The starting design is an 81-residue minibinder that rests mainly through its third helix against a SnoaL-like domain-containing protein from Mycobacteriaceae.

Target sequence: MGQWSRDELQGMFDHHLRVVDDIGPKGDWAKYADLFAADATYIEPTYGTFEGRESIRESMVKTMSEFPGVEMPHYFSNWHVVDEEHGWIICELVNRMRDPGDGSIWEATNISIFRYAGNNEWANEEDVYNPMQFMIAIQGYVQRSKELGSLSPAAETFGKNMGWLG

Starting binder: MKAILEGFMERNREVMEDFRRTKDVERARRLMREVMRDYEAVLAATDPADLTGEEARMIDANFSVQQVFMLRVNRYESDHA

Predicted structure:
Amino acid sequence: MGQWSRDELQGMFDHHLRVVDDIGPKGDWAKYADLFAADATYIEPTYGTFEGRESIRESMVKTMSEFPGVEMPHYFSNWHVVDEEHGWIICELVNRMRDPGDGSIWEATNISIFRYAGNNEWANEEDVYNPMQFMIAIQGYVQRSKELGSLSPAAETFGKNMGWLG
Amino acid sequence: MKAILEGFMERNREVMEDFRRTKDVERARRLMREVMRDYEAVLAATDPADLTGEEARMIDANFSVQQVFMLRVNRYESDHA
Repeated sequence: MGQWSRDELQGMFDHHLRVVDDIGPKGDWAKYADLFAADATYIEPTYGTFEGRESIRESMVKTMSEFPGVEMPHYFSNWHVVDEEHGWIICELVNRMRDPGDGSIWEATNISIFRYAGNNEWANEEDVYNPMQFMIAIQGYVQRSKELGSLSPAAETFGKNMGWLG
Repeated sequence: MKAILEGFMERNREVMEDFRRTKDVERARRLMREVMRDYEAVLAATDPADLTGEEARMIDANFSVQQVFMLRVNRYESDHA
């Protein structure tokens, strides 16, 4: 028996998706942390666990102000599952780079597990992904941007640091 | 192929240990790019059909370690800029 109805859990996920659809293109990622309870946790496989809404805010702003995050504005769900018994949403999110200028699509997916806290806030986000899939997509974006003449200074620096530009 | 992949696991570890001691961002990048370049050359010469399941998993693990390390070096630099 779950603490929250399916409708409330679905409503929170719909709210989350509307928020990221709005803030992603604007780069307004400080607002992402407002989706989380004050004592929420965020488990990110590359950078670690962030405890508390304000730690999540700081980490998200840093991640999304640097390449690749600064040029990765689009986030949407391919599918999700409402686990009413446990109060979870489990989803596959697409993480898509900006258009490098020719309409080509460079993207990778992750699984996110969101545990609801009530009051239109998450208690926890856990992300699961294969770093290789992200790097393949980002490398393709960098190389295509270079071919098109749209390679930003940040993307160029990142590509040089990774050994991709030649 | 297994022994070669184990060698790369050791090289990855050595670069990570070096960075832990030195905290030298440009050195870490240079050393890991050398490992990554050699790794890519080995993979380019390898027919995927000849790999065991264990070898395929080791290939993914090596790549993941290298990529995550480079991201963490970038984060370290950003934190100490």

Along that helix, binder Phe63, Gln67, Val68, Met70 and Leu71 cover a largely hydrophobic patch that includes target Pro131, Met132, Met135, Phe158 and Met162. Farther on, binder Arg72, Arg75, Ser78 and Asp79 make polar contacts, while Arg29 and Arg33 reach from the second helix to target Asn161. All structures and shifts in binding here come from computation, not experiment.

## Step 1: S78K

Can you tell whether S78K affects how the binder binds the target?

Prediction: It seems to, and binding weakens greatly. Binder Ser78, near the end of the third helix, hydrogen-bonds to target Glu66. Lysine might look like a natural partner for glutamate, but it cannot be placed reliably, so the cause of the loss is uncertain. The starting design remains the current lead.

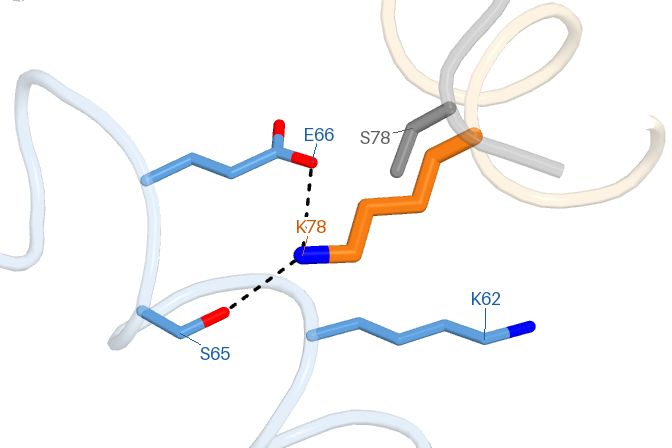
S78K beside target Lys62, Ser65 and Glu66, with the old side chain in gray, the new one in orange and target residues in blue. Each close-up shows one of several predicted models, with close polar atoms joined by dashes; the text follows the consensus of the predictions, so the two can differ.

## Step 2: R29Y

What does R29Y do to the binder's affinity for the target?

Prediction: It raises it. On the second helix, tyrosine lies against target Asn161 as arginine did. Elsewhere, binder Asn74 gains contact with target Phe158, binder Arg75 a salt bridge with target Glu66, and binder Ser78 a hydrogen bond to target Lys62. The benefit may therefore be indirect. R29Y joins the current lead.

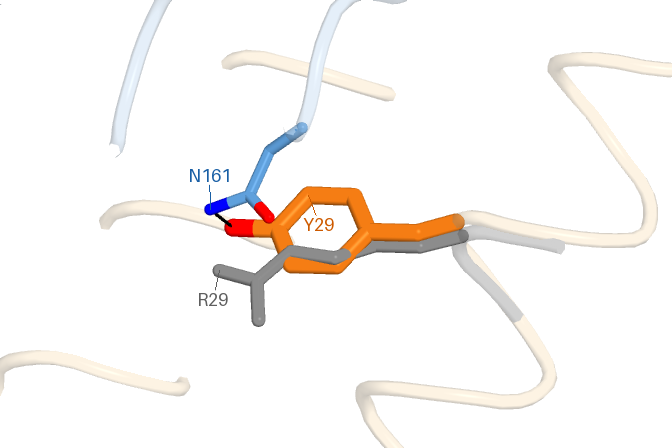
R29Y next to target Asn161.

## Step 3: D79M

Does D79M leave the binder's affinity intact?

Prediction: No, affinity drops. Binder Asp79, at the end of the third helix, forms a salt bridge with target Lys62, whereas uncharged methionine only grazes that lysine. Losing the charge pair is the likely cost, and Asp79 stays.

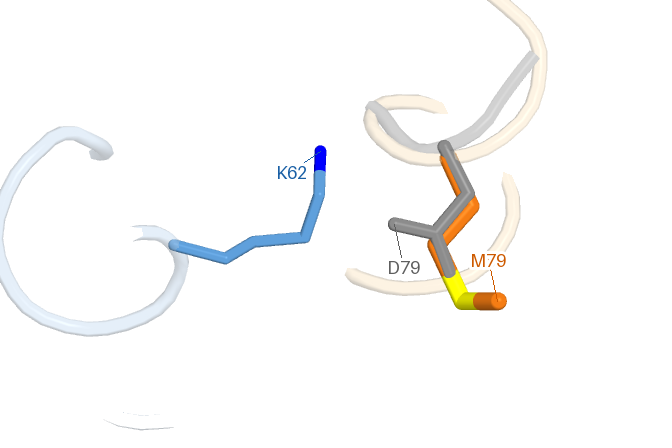
D79M next to target Lys62.

## Step 4: D60E+Q67I

If I introduce D60E+Q67I, does binding go down?

Prediction: No, it goes up sharply. In the middle of the third helix, binder Gln67 rested on target Met135, and isoleucine adds target Pro131 and Met132. Earlier in the helix, binder Asp60 only brushed target Met132, and glutamate brushes both it and Asn130. A better hydrophobic fit at position 67 is plausible, but neither substitution can be credited alone. Both are carried forward.

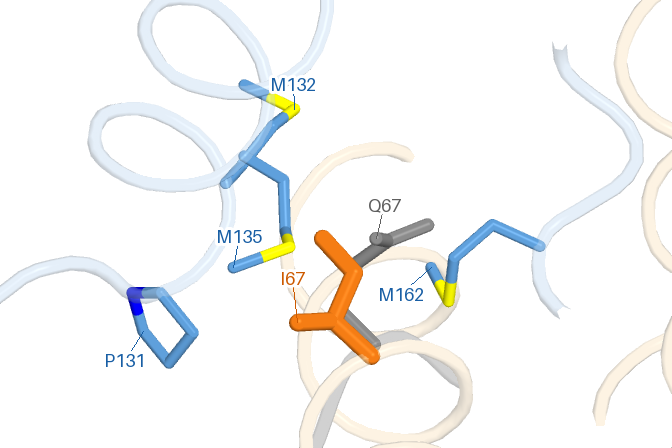
Q67I among target Pro131, Met132, Met135 and Met162.

## Step 5: V68T

Does V68T affect how the binder binds the target?

Prediction: It doesn't appear to. Binder Val68, on the third helix, sits against target Thr46 and Pro131. Threonine, similar in shape but more polar, makes only glancing contact with them, which suggests that snug packing here is not essential. The current lead keeps valine.

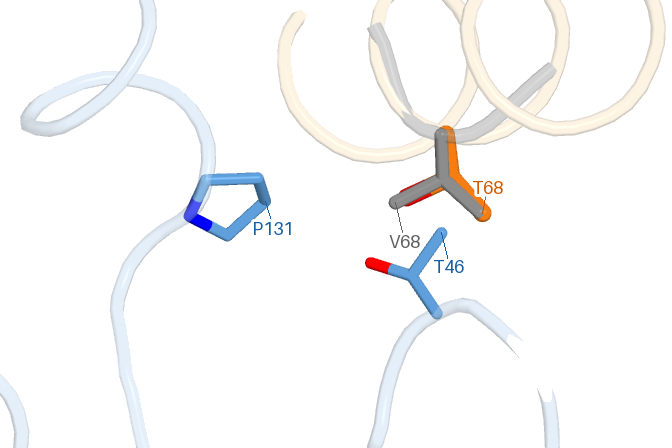
V68T with target Thr46 and Pro131.

## Step 6: N74R

What does N74R do to affinity?

Prediction: It lowers it. Binder Asn74, on the third helix, touches target Phe158. Arginine keeps that contact, adding a salt bridge with target Glu66 and a hydrogen bond to the backbone of target Phe67. However, binder Leu71 leaves target Met135, and binder Ser78 loses its hydrogen bond to target Lys62. Accommodating the long, charged side chain may cost more than its new bonds return. It is not kept.

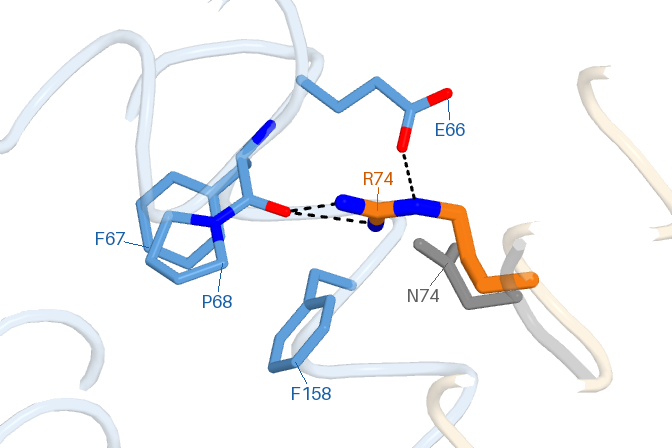
N74R with target Glu66, Phe67, Pro68 and Phe158.

## Step 7: R72Y

Does R72Y leave affinity intact?

Prediction: No, affinity falls steeply. From the third helix, binder Arg72 lies against target Thr46 and hydrogen-bonds to its backbone. Tyrosine finds no lasting contact with the target, probably because its rigid ring cannot copy the way a flexible arginine delivers hydrogen-bond donors to this loop. Arg72 stays.

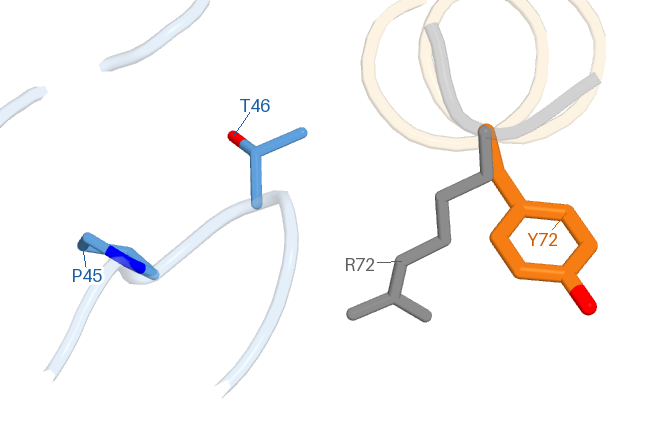
R72Y near target Pro45 and Thr46.

## Step 8: N74Q

If I introduce N74Q, does binding go down?

Prediction: No, it goes up. Glutamine preserves the contact that binder Asn74 had with target Phe158 and, being slightly longer, hydrogen-bonds to the backbone of target Phe67. The gain comes even though binder Arg75 loses its salt bridge with target Glu66 and binder Ser78 its hydrogen bonding to target Lys62. Arginine reached the same backbone, so glutamine's advantage may lie in doing so with less bulk and no charge. N74Q enters the current lead.

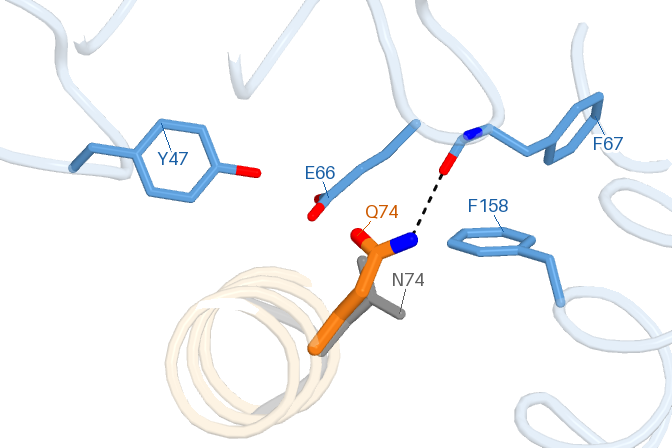
N74Q with target Tyr47, Glu66, Phe67 and Phe158.

## Step 9: E60L

Can you tell whether E60L affects binding?

Prediction: It seems to, and binding becomes much weaker. Binder Glu60 now rests against target Met132, and leucine does the same, so the contacts do not explain the loss. This edge of the interface may prefer a polar side chain. Glu60 is retained.

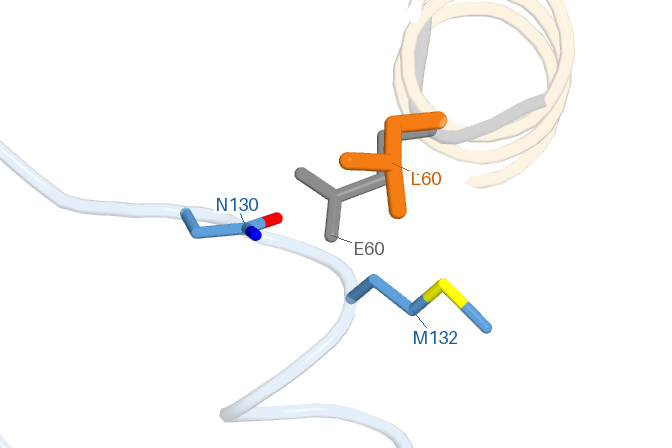
E60L beside target Asn130 and Met132.

## Step 10: A3E

What does A3E do to the binder's affinity?

Prediction: Nothing meaningful; affinity holds steady. Binder position 3 lies on the first helix, where neither alanine nor glutamate keeps any contact with the target. The added charge presumably has nothing there to act on, and the current lead is unchanged.

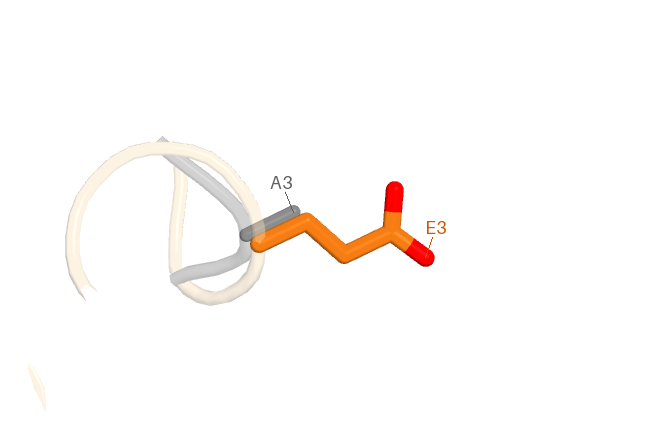
A3E, with no target residue close enough to be drawn.

## Step 11: R33T

Is affinity intact after R33T?

Prediction: No, it drops. Binder Arg33, on the second helix, hydrogen-bonds to the backbone of target Asn161 and stretches along target Asn161, Met162 and Gly163. The shorter threonine keeps the hydrogen bond but gives up the packing, suggesting that arginine's length matters too. Arg33 stays.

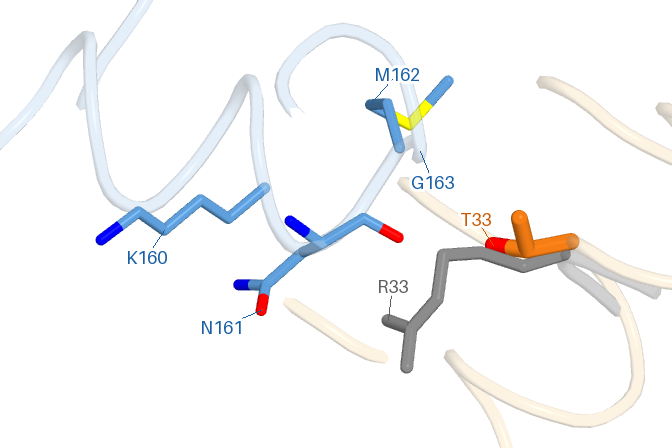
R33T alongside target Lys160, Asn161, Met162 and Gly163.

## Step 12: L71Y

If I introduce L71Y, does binding go down?

Prediction: Yes, it drops. Binder Leu71, on the third helix, nestles among target Thr46, Tyr47, Met135 and Phe158. Tyrosine trades target Met135 for Pro68 and keeps the rest. Its larger, hydroxyl-tipped ring may suit this space less well than a compact aliphatic group. Leucine is retained.

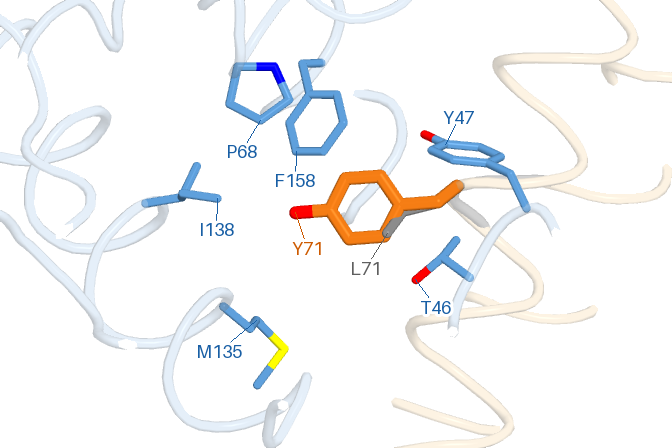
L71Y among target Thr46, Tyr47, Pro68, Met135, Ile138 and Phe158.

## Step 13: I67F

Does I67F affect how the binder binds the target?

Prediction: It seems to, and binding improves. Binder Ile67 touches target Pro131, Met132 and Met135. Phenylalanine lets go of Met132 but extends to target Phe134, Ile138, Phe158, Met162 and Trp164, apparently filling a hydrophobic, partly aromatic pocket. Nearby, binder Ser64 gains hydrogen bonds to target Asn130 and the Met132 backbone, and binder Phe63 picks up target Met135 as binder Leu71 loses it. I67F joins the current lead.

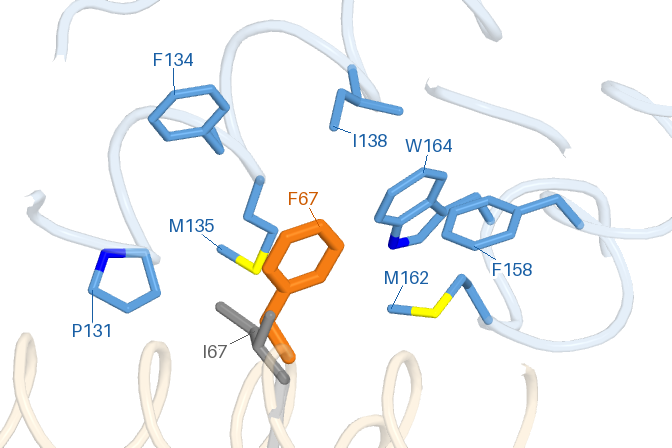
I67F among target Pro131, Phe134, Met135, Ile138, Phe158, Met162 and Trp164.

## Step 14: E60N

What does E60N do to affinity?

Prediction: Nothing meaningful. In the current lead, binder Glu60 hydrogen-bonds to target Asn130 and leans on target Met132, and asparagine does both. Taken with the leucine result, this suggests that polarity matters here more than negative charge. Glu60 stays.

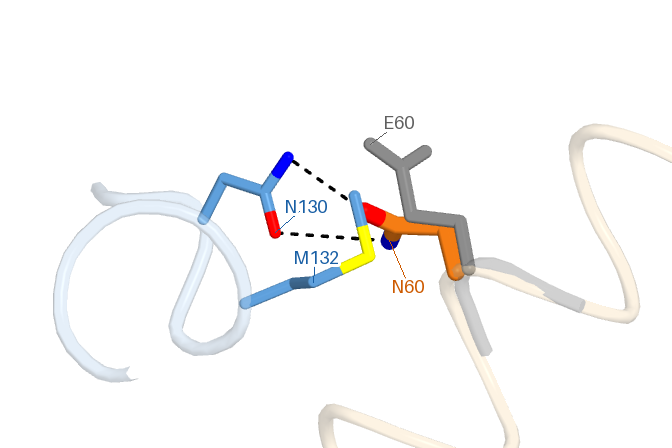
E60N beside target Asn130 and Met132.

## Step 15: L71Y

With phenylalanine now at binder position 67, does L71Y leave affinity intact?

Prediction: No, affinity drops sharply. Binder Leu71 now contacts target Thr46 and Phe158, and tyrosine keeps both while adding target Tyr47 and Pro68. The contacts alone do not account for the loss, and this time leucine has no packing on target Met135 to forfeit. Crowding or a poorly accommodated hydroxyl would fit both tyrosine results. Leu71 remains.

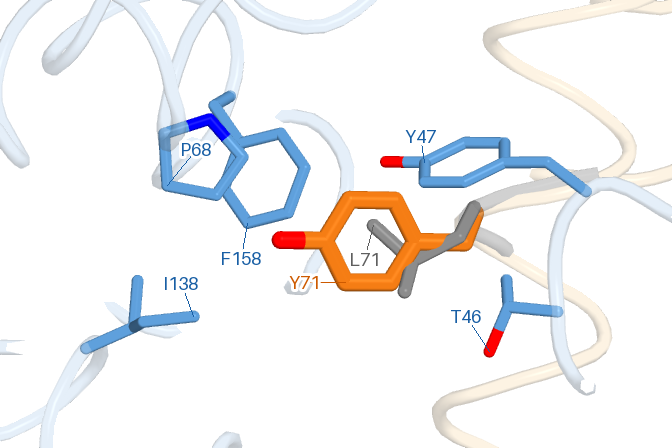
L71Y among target Thr46, Tyr47, Pro68, Ile138 and Phe158.

## Step 16: F67Q

If I introduce F67Q, does binding go down?

Prediction: Yes, by a large margin. Binder Phe67 spans the target pocket from Pro131 to Trp164, whereas the original glutamine touches only target Met135. Binder Leu71 regains that methionine, but binder Ser64 loses its hydrogen bonds to target Asn130 and Met132, and binder Arg72 its bond to the backbone of target Pro45. Vacating the pocket seems to loosen the surrounding interface as well. Phenylalanine is kept.

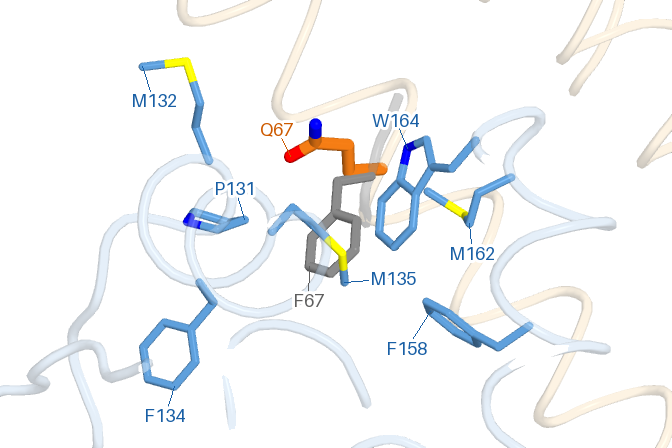
F67Q among target Pro131, Met132, Phe134, Met135, Phe158, Met162 and Trp164.

## The resulting design

The best design carries R29Y+D60E+Q67F+N74Q. It is predicted to bind far better than the starting design, and its interface is modelled with confidence.

Final binder: MKAILEGFMERNREVMEDFRRTKDVERAYRLMREVMRDYEAVLAATDPADLTGEEARMIEANFSVQFVFMLRVQRYESDHA

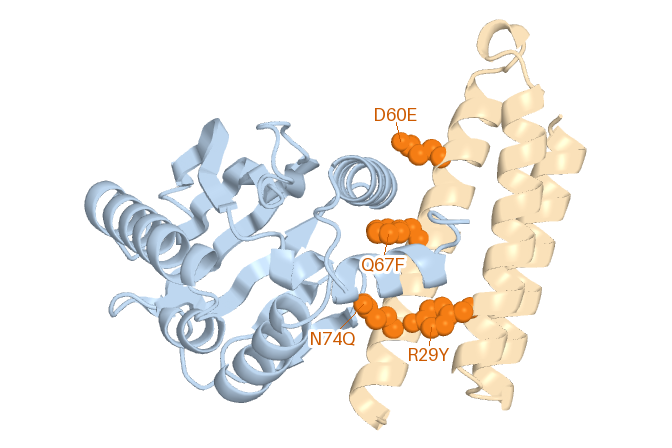
The whole final complex, with the target in pale blue, the binder in pale orange and side chains that differ from the start as orange spheres.

The predictions favor a binder helix with a hydrophobic center and polar flanks. At the center, they prefer phenylalanine at binder position 67, in the pocket around target Phe134, Phe158 and Trp164, with a compact leucine at 71. Binder Phe63 and Met70 add packing but were never varied, and position 68 accepts valine or threonine.

On the binder's flanks, they favor glutamate or asparagine at 60, arginine at 72 and glutamine at 74 to reach the target backbone, serine at 78, and aspartate at 79 opposite target Lys62. On the second helix, they favor tyrosine at 29 and a long arginine at 33.

The choices to avoid, all expected to weaken binding, are glutamine in the hydrophobic pocket, leucine at 60, methionine at 79, tyrosine at 71 or 72, a short threonine at 33, and long, positively charged side chains at 74 or 78.